The target was the lipoprotein YedD from Cronobacter dublinensis.

Target sequence: MKKIALGLMMLGLSGCVQVENYNEVVKTPPPAGIAGYWQSNGPQSKLVSPQAIASLVVMPAGDTLDCRQWQRVIALPGKLMRRDNDLYNVTSKLEVYSIAREGDTLEYAGMTLKRVDRPTTECADFLAKNPLDTPLP

Starting minibinder sequence: SPIFNYLKKITEELGKIIVEKILPQKNPSPEIIKLFKEVLRQSREIKKELAKMKDSDEVNDLKNFVRLAIHNSEYLLEQ

Backbone model:
Amino acid sequence: MKKIALGLMMLGLSGCVQVENYNEVVKTPPPAGIAGYWQSNGPQSKLVSPQAIASLVVMPAGDTLDCRQWQRVIALPGKLMRRDNDLYNVTSKLEVYSIAREGDTLEYAGMTLKRVDRPTTECADFLAKNPLDTPLP
Amino acid sequence: SPIFNYLKKITEELGKIIVEKILPQKNPSPEIIKLFKEVLRQSREIKKELAKMKDSDEVNDLKNFVRLAIHNSEYLLEQ
């Protein structure tokens, strides 16, 4: 088993938006045209299988689901947050991703997502077991 | 950029480990768990450095893979 290359130097932090306490995030209702189901249309990376799907669910109350699936489903509930004039998804793991609508697409976390009428079966199954309007324990 | 080329090379090396050793795991051995923790540490550092870079298709390509690597590693460690 090869060892991973050593020593990426930590350089100083730049002006990234950070959140320290998830429970203190005040959800914002989404701006017009952002609520709904959004899904990648193609690979998210040259290193990722074309069958991998990245999805974002945005509920009218501002609850979100970041749902990634390849060989398994990794789903993170979150909150839509406005800071100044910018919109973000804050996941339950305190990841902060910018969101911007570009015409008929959503720019999310460096990906271009297209609106879809329903989530994937796998992400829908997660939502059925973990409704967004009820906080997870 | 020399910094980007370095990050790309490290991310590709981690990518081989993730595809070969992390994604197929169900009951990881203690040795594999140690590997997961090191891969996770390196992936988080790469994520921080990529976040400082100007957006581009190449930068976003690596960001998306690194995030997938982090999420899968965290999921498996939390089992």
């Amino acid at each position: 088993m090869k060892k991973i290359a050593l020593g990426l130097m930590m350089l100083g932090l730049s002006g990234c938006v950070q959140v320290e306490n998830y429970n203190e995030v005040v959800k914002t209702p989404p701006p017009a045209g952002i609520a709904g189901y959004w899904q990648s249309n193609g690979p998210q990376s040259k290193l990722v299988s074309p069958q991998a799907i990245a999805s974002l669910v945005v509920m009218p109350a501002g609850d979100t689901l970041d749902c990634r699936q390849w060989q398994r489903v990794i789903a993170l509930p979150g909150k839509l947050m406005r800071r100044d004039n910018d919109l973000y998804n804050v996941t339950s793991k305190l990841e902060v991703y910018s969101i911007a609508r570009e015409g008929d697409t959503l720019e999310y976390a460096g990906m271009t997502l297209k609106r879809v009428d329903r989530p994937t079966t796998e992400c829908a199954d997660f939502l059925a077991k973990n409704p967004l309007d009820t906080p997870l324990p | 950029s020399p910094i980007f080329n370095y990050l790309k090379k490290i991310t590709e090396e981690l990518g081989k480990i993730i595809v070969e050793k992390i994604l197929p795991q169900k009951n990881p051995s203690p040795e594999i768990i140690k590997l997961f923790k090191e891969v996770l540490r390196q992936s988080r550092e790469i994520k921080k450095e990529l976040a400082k870079m100007k957006d581009s298709d190449e930068v976003n390509d690596l960001k998306n893979f690194v995030r997938l690597a982090i999420h899968n590693s965290e999921y498996l460690l939390e089992q």

All structures and binding outcomes described here were predicted by computation, and none was measured in a laboratory.

Round 1 tested T11L in the binder's first helix, where Thr11 only grazed the target's Leu47. Against the starting design, the variant was predicted to bind more weakly. It could not be placed on the target with confidence, a result that so marginal a contact did not explain. The starting design remained the parent, meaning the best design so far and the basis for the next mutation.

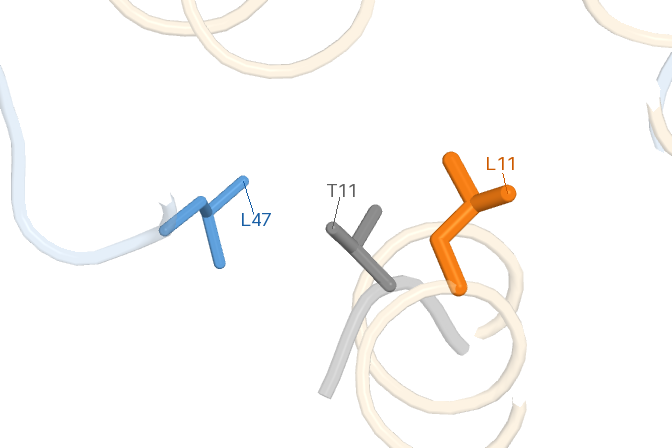
T11L is shown beside the target's Leu47, with the old side chain in gray, the new one in orange and the target in blue. In every panel, a dashed line is a polar contact in that particular model; the description keeps to bonds found in a majority of the models.

Round 2 made G15A, a turn further along the same helix, where Gly15 had no consistent contact with the target. Predicted binding strength was far higher than for the parent. Ala15 rested against the target's Leu47 and the binder shifted, bringing its Ile18 onto target Trp70 and its Arg67 into salt bridges with target Asp66 and Glu95. Alanine favors a helix much more than glycine does, so the added methyl group probably steadied the helix while supplying some nonpolar surface. G15A was carried forward.

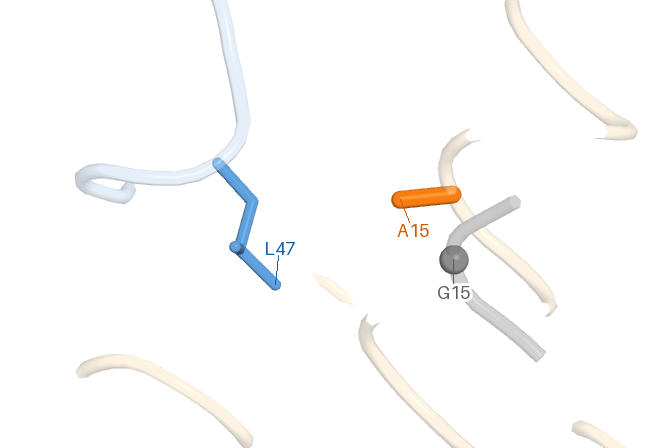
G15A is shown with the target's Leu47.

Round 3 introduced I22F in the loop after the first helix, where Ile22 made no lasting target contact. The binder carrying it outperformed the parent in predicted binding. Phe22 lay against the target's Gln71 and Arg72, while binder Leu23 lost its packing on the target. Binder Asn64 and Asn72 gained hydrogen bonds to target Arg68 and the Trp70 backbone, respectively, and binder Thr11 settled against Leu47. The larger, flat ring plausibly reached a surface that isoleucine could not. The parent became G15A+I22F.

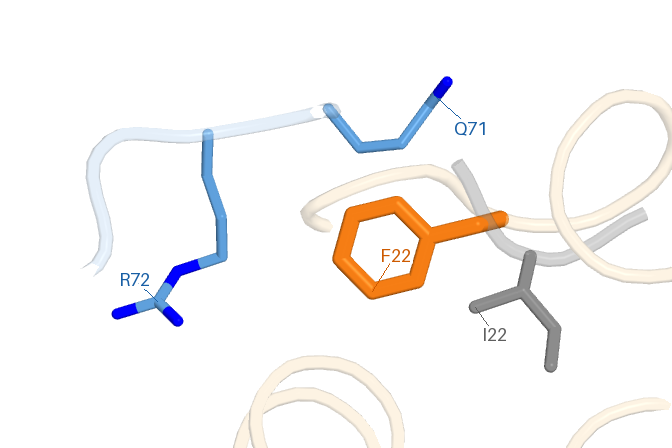
I22F is shown with the target's Gln71 and Arg72.

Round 4 tried L23P in the same binder loop, where Leu23 no longer held a steady contact. Variant and parent were predicted to bind about equally. Pro23 also stayed clear of the target, although binder Ile18 picked up a contact with target Gln71. The loop apparently tolerated proline's restricted backbone, but the mutation was not kept.

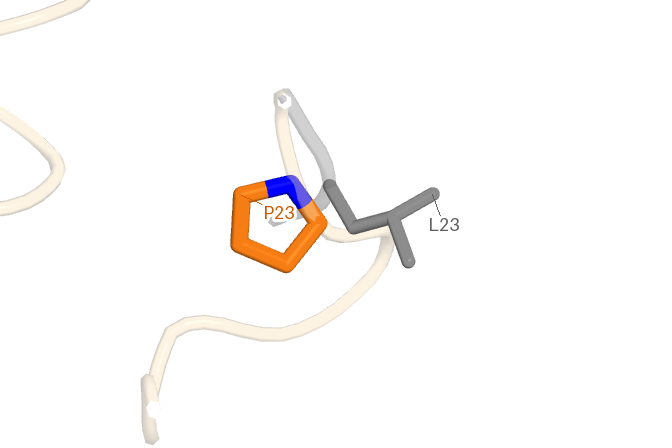
L23P is shown with no target residue near enough to be drawn.

Round 5 moved to the binder's third helix with F65N. Phe65 had nestled against the target's Leu47, Val48 and Trp70. Computed binding strength fell far below the parent's, and no reliable bound arrangement emerged. Those target residues form a hydrophobic patch, which a small polar amide was probably unable to cover as the phenyl ring had. Phe65 stayed.

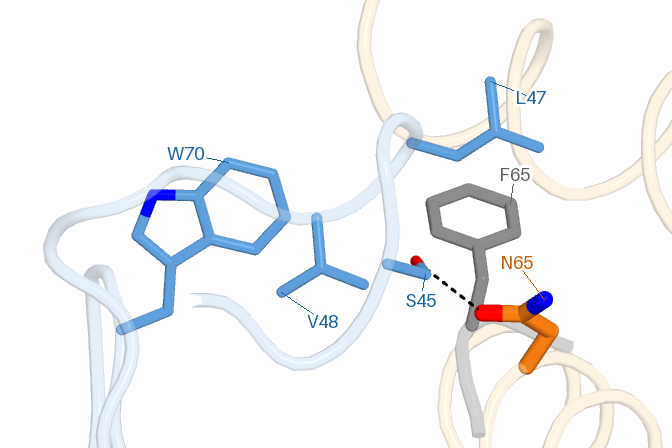
F65N is shown with the target's Ser45, Leu47, Val48 and Trp70.

Round 6 tested D61P, earlier in the third helix. Asp61 had lain against the target's Ser45 and Lys46, hydrogen bonding to Ser45 through both backbone and side chain, and also to the backbone of Lys46. The proline variant underperformed the parent in modelled binding. Pro61 retained the packing and backbone bond with Ser45 but lost the other interactions, and binder Asn64 lost its bond to the target's Gln44 backbone. The likely cost was the carboxylate, whose hydrogen bonds a proline ring cannot supply. Asp61 was retained.

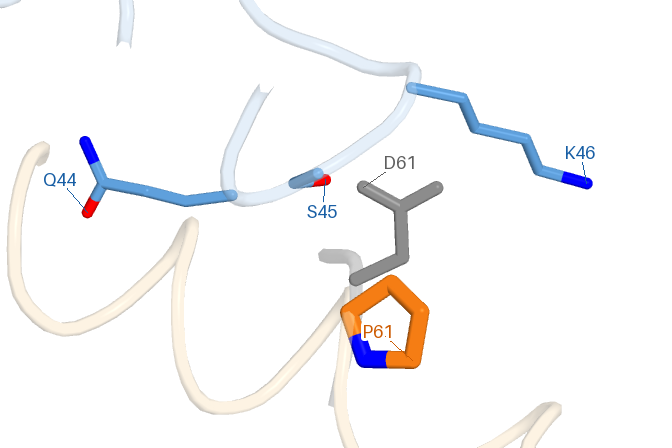
D61P is shown with the target's Gln44, Ser45 and Lys46.

Round 7 made N72L in the third helix, where Asn72 hydrogen bonded to the target's Trp70 backbone and to Arg72, which it also leaned on. Relative to the parent, the variant was expected to bind more weakly. Leu72 touched target Trp70, Gln71, Arg72 and Ile74 but formed no hydrogen bonds. Broader packing apparently did not repay the loss of a partner for these polar groups, and the mutation was dropped.

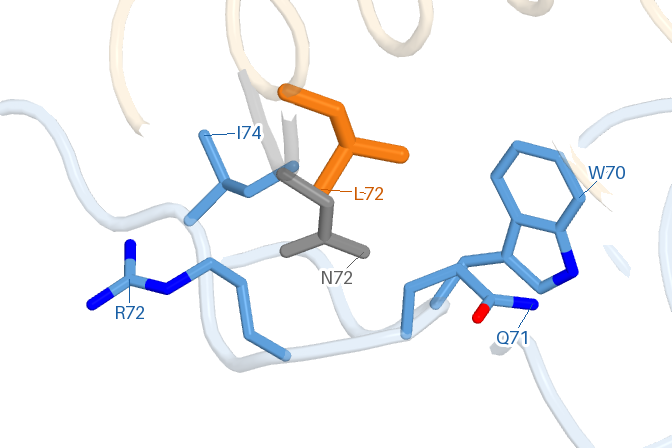
N72L is shown with the target's Trp70, Gln71, Arg72 and Ile74.

Round 8 reversed a charge in the first helix with E12K, where Glu12 lay against the target's Leu47. Predicted binding strength was about level with the parent's. Lys12 made the same contact, suggesting that it depended on the hydrocarbon stretch both side chains share and little on the sign of the charge. The parent was unchanged.

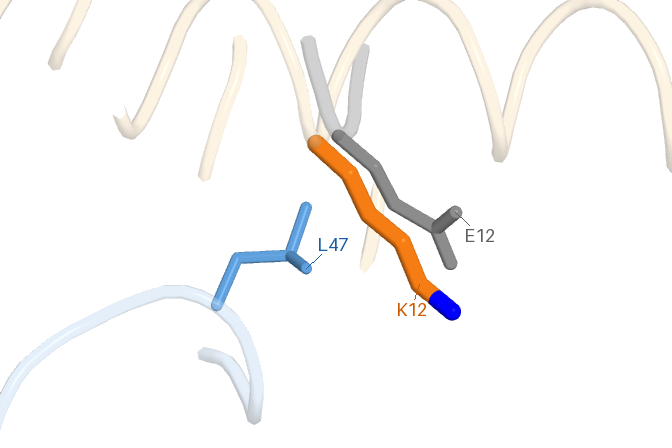
E12K is shown with the target's Leu47.

Round 9 tried D61G at the aspartate that hydrogen bonded to the target's Ser45 and Lys46. The binder carrying it fell far short of the parent in predicted binding. Gly61 held no steady contact, and the binder moved, pulling its Thr11 and Glu12 off target Leu47 and its Phe22 ring off target Arg72. Glycine removed the side chain and may also have loosened the helix, which could explain a heavier penalty than proline's. It was not kept.

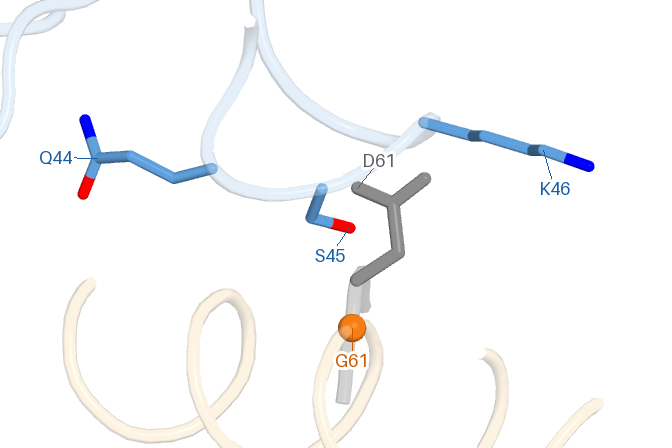
D61G is shown with the target's Gln44, Ser45 and Lys46.

Round 10 tested E12L, again at the glutamate resting on the target's Leu47. Set against the parent, the variant was computed to bind more weakly. Leu12 still touched Leu47, but binder Thr11 lost that contact, the Phe22 ring left target Arg72, and binder Asn72 lost its bond to the target's Trp70 backbone. New packing by binder Leu68 and Tyr75 seemingly did not compensate. A branched side chain may have fitted less easily here than flexible glutamate or lysine. Glu12 stayed.

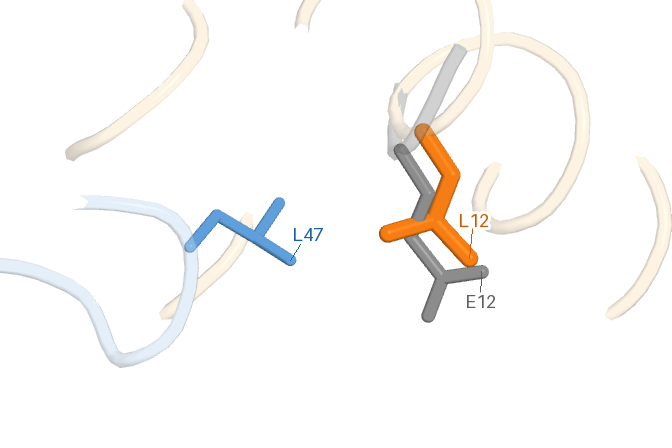
E12L is shown with the target's Leu47.

Round 11 made Y75R near the end of the third helix, where Tyr75 lay against the target's Arg72. Modelled binding strength was far lower than for the parent, and the variant had no dependable placement on the target. An aromatic ring pairs well with arginine's flat, positive group, whereas another arginine would probably repel it. The mutation was discarded.

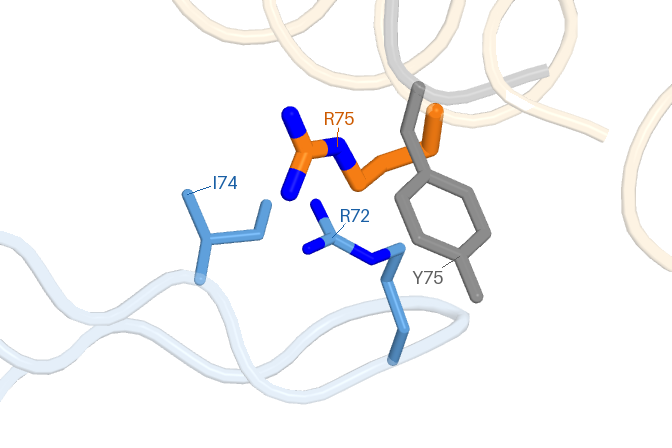
Y75R is shown with the target's Arg72 and Ile74, with the variant laid onto the parent's pose.

Round 12 tried F65H at the phenylalanine covering the target's Leu47, Val48 and Trp70. This binder underperformed the parent by a wide margin in predicted binding. His65 reached only Leu47, and the binder shifted, making new contacts with Ile4 and Leu11 near the target's amino terminus. Taken with F65N, this suggested that the patch needed a large nonpolar side chain, and that a smaller, polar ring would not serve. Phe65 was retained.

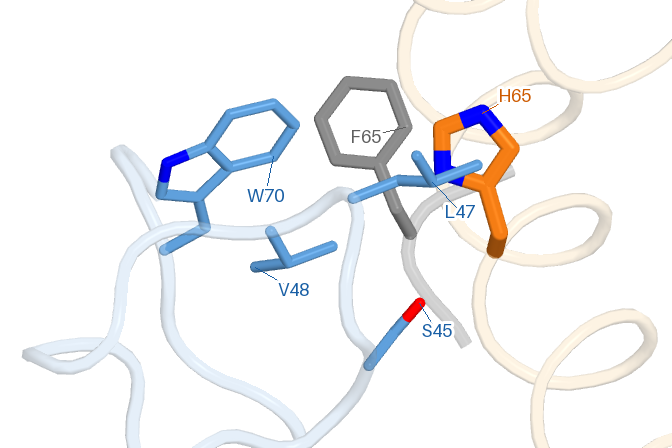
F65H is shown with the target's Ser45, Leu47, Val48 and Trp70.

Round 13 introduced N64Q in the third helix. Asn64 had hydrogen bonded to the target's Arg68 and to the backbones of its Gln44 and Ala109, while touching Met111. Variant and parent were expected to bind about the same. Gln64 preserved these interactions, except that packing against Gln44 replaced the hydrogen bond there. The site apparently had room for a slightly longer amide but gained nothing from it, and the parent stood.

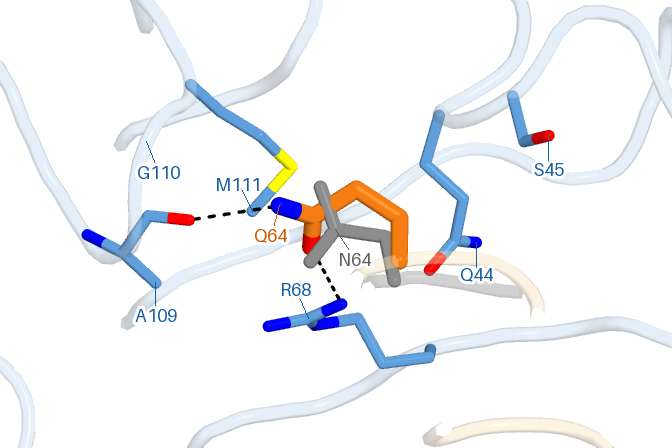
N64Q is shown with the target's Gln44, Ser45, Arg68, Ala109, Gly110 and Met111.

Round 14 tested N64W at the same asparagine, amid the target's Gln44, Arg68, Ala109 and Met111. Predicted binding strength was far below the parent's. Trp64 hydrogen bonded to target Gln44 and pressed against it, Val48 and Arg68. The binder was displaced, however, with its Ile18 leaving target Trp70 and its Asp61 losing the backbone bond to target Ser45. The indole was probably too bulky for a site that accepted either amide, and it was not kept.

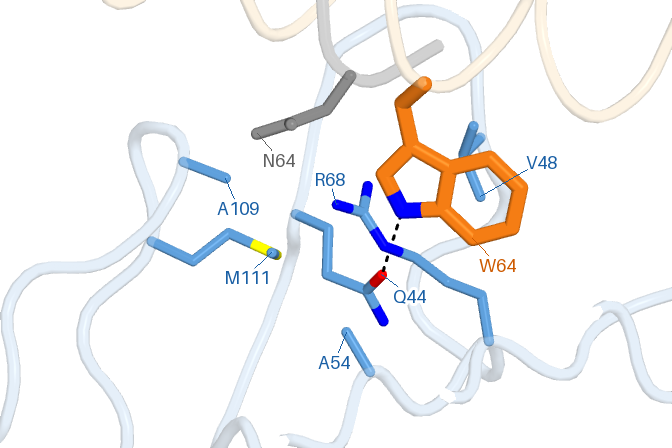
N64W is shown with the target's Gln44, Val48, Ala54, Arg68, Ala109 and Met111.

Round 15 made T11L on the G15A+I22F parent, in which Thr11 rested against the target's Leu47. The binder carrying it outperformed the parent in computed binding. Leu11 itself only brushed Leu47, but binder Leu62 now met that residue and binder Leu68 met target Val48, while binder Asn72 lost its packing on target Arg72. The benefit was therefore probably indirect, perhaps through a steadier helix or a better fit between the binder's helices. The same mutation had been unfavorable in round 1, so its effect depended on G15A, I22F or both. The parent became T11L+G15A+I22F.

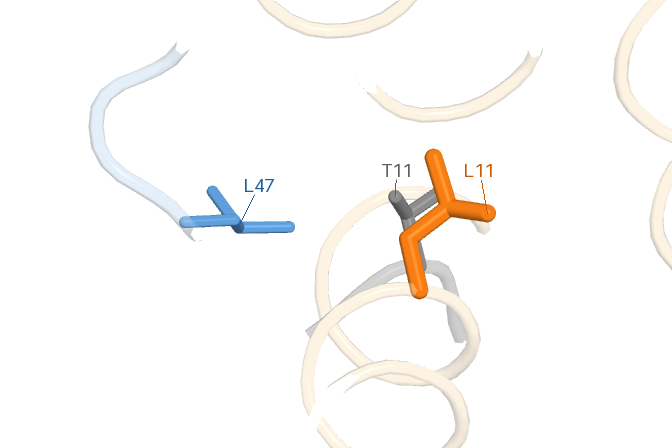
T11L is shown with the target's Leu47.

Round 16 tried V19A in the first helix, where Val19 only skimmed the target's Trp70 and Gln71. Compared with the parent, the variant was predicted to bind about equally well. Ala19 was similarly peripheral, and binder Asn72 regained its packing on target Arg72. The extra bulk of valine seemed to contribute little at this edge of the interface. The parent was unchanged.

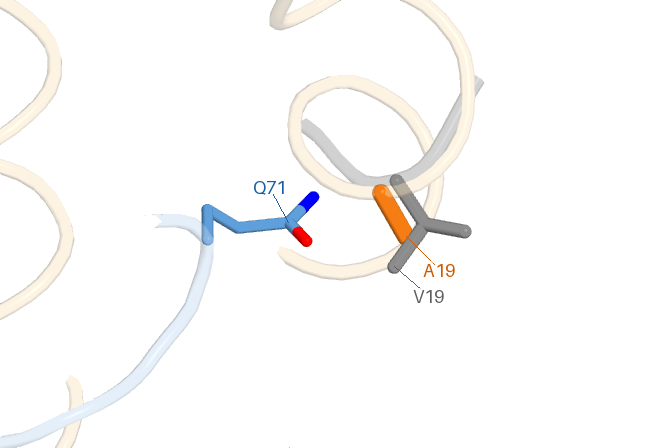
V19A is shown with the target's Gln71, with the parent laid onto the variant's pose.

Round 17 tested L11Q at the leucine that lightly touched the target's Leu47. Modelled binding strength was far lower than the parent's. Gln11 made fuller contact with Leu47, yet the binder shifted, taking its Glu12 and Leu62 off that residue and its Ile18 off target Trp70. This supported the idea that leucine's nonpolar bulk helped position other binder residues, and that direct contact from position 11 mattered less. Leu11 stayed.

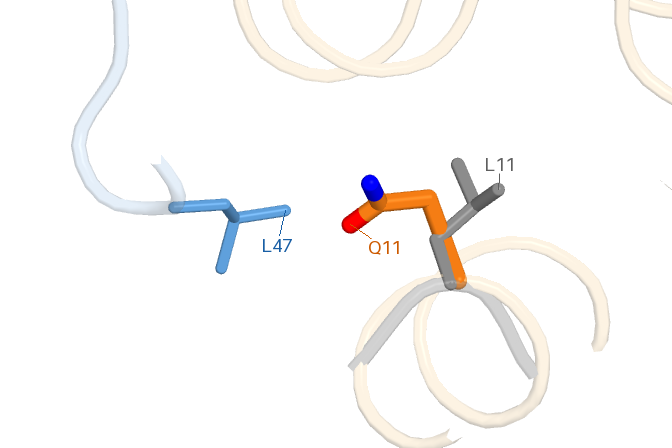
L11Q is shown with the target's Leu47, with the parent laid onto the variant's pose.

Round 18 made R67Y in the third helix. Arg67 had formed salt bridges with the target's Asp66 and Glu95 and a hydrogen bond with Tyr97, while lying against the similarly charged Arg68. The tyrosine variant roughly matched the parent in predicted binding. Tyr67 gave up the polar interactions and lay against target Arg68 and Tyr97. Aromatic packing and relief of charge repulsion may have balanced the lost salt bridges. The mutation was not carried forward.

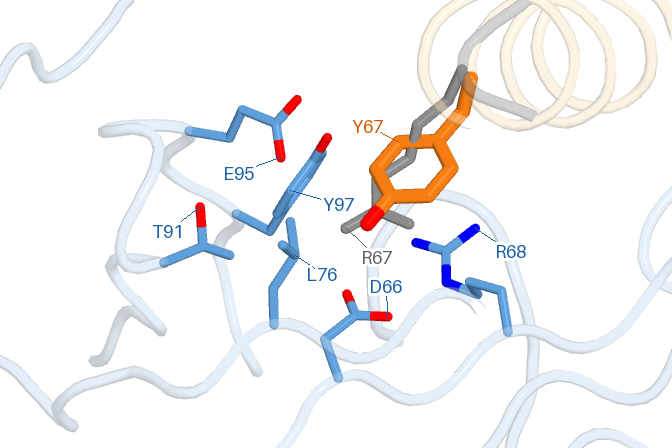
R67Y is shown with the target's Asp66, Arg68, Leu76, Thr91, Glu95 and Tyr97.

Round 19 introduced D61T, where Asp61 still hydrogen bonded to the target's Ser45 and the Lys46 backbone. Against the parent, the variant was predicted to bind far more weakly. Thr61 scarcely reached Lys46, and the binder moved, bringing its Lys16 onto target Val48 and Trp70 while its Glu12, Ile18 and Leu62 lost packing. Threonine's short, branched, neutral side chain apparently could not reproduce the hydrogen bonds of aspartate, and Asp61 was kept.

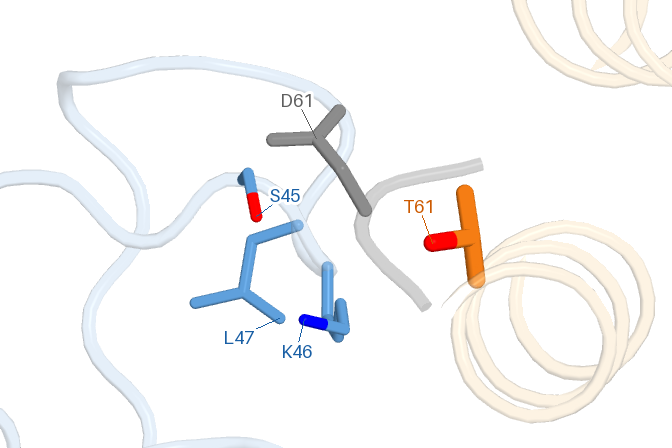
D61T is shown with the target's Ser45, Lys46 and Leu47.

The best design overall was T11L+G15A+I22F, which had a confidently modelled interface and was predicted to bind far better than the start.

Final sequence: SPIFNYLKKILEELAKIIVEKFLPQKNPSPEIIKLFKEVLRQSREIKKELAKMKDSDEVNDLKNFVRLAIHNSEYLLEQ

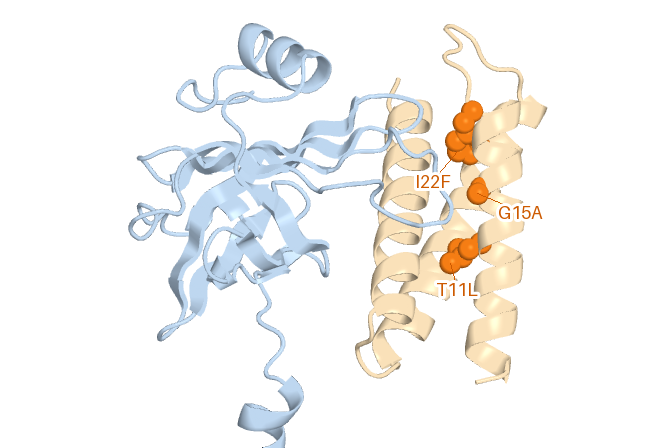
The whole final complex is shown with the target in pale blue, the binder in pale orange and the side chains that differ from the start as orange spheres.

The predictions favored a binder whose third helix carried most of the interface. They called for a large nonpolar ring at binder position 65 over the target's Leu47, Val48 and Trp70, with binder Leu62 and Leu68 alongside. Around that patch they favored aspartate at 61 for the target's Ser45 and Lys46, an amide at 64 near target Gln44 and Ala109, and a hydrogen-bonding asparagine at 72 and an aromatic tyrosine at 75 for target Arg72. Elsewhere in the binder they preferred alanine at 15, phenylalanine at 22 and, with those in place, leucine at 11. These residues did little direct packing in the final model and may have acted largely by positioning others.

There was predicted latitude for lysine at binder position 12, alanine at 19, proline at 23 and tyrosine at 67. The choices to avoid were polar residues at 65, proline, glycine or threonine at 61, tryptophan's bulk at 64, arginine's positive charge at 75, glutamine at 11, and leucine at 12 or 72. Overall, the predictions favored keeping the target's hydrophobic patch covered while preserving the hydrogen bonds to the loops around it.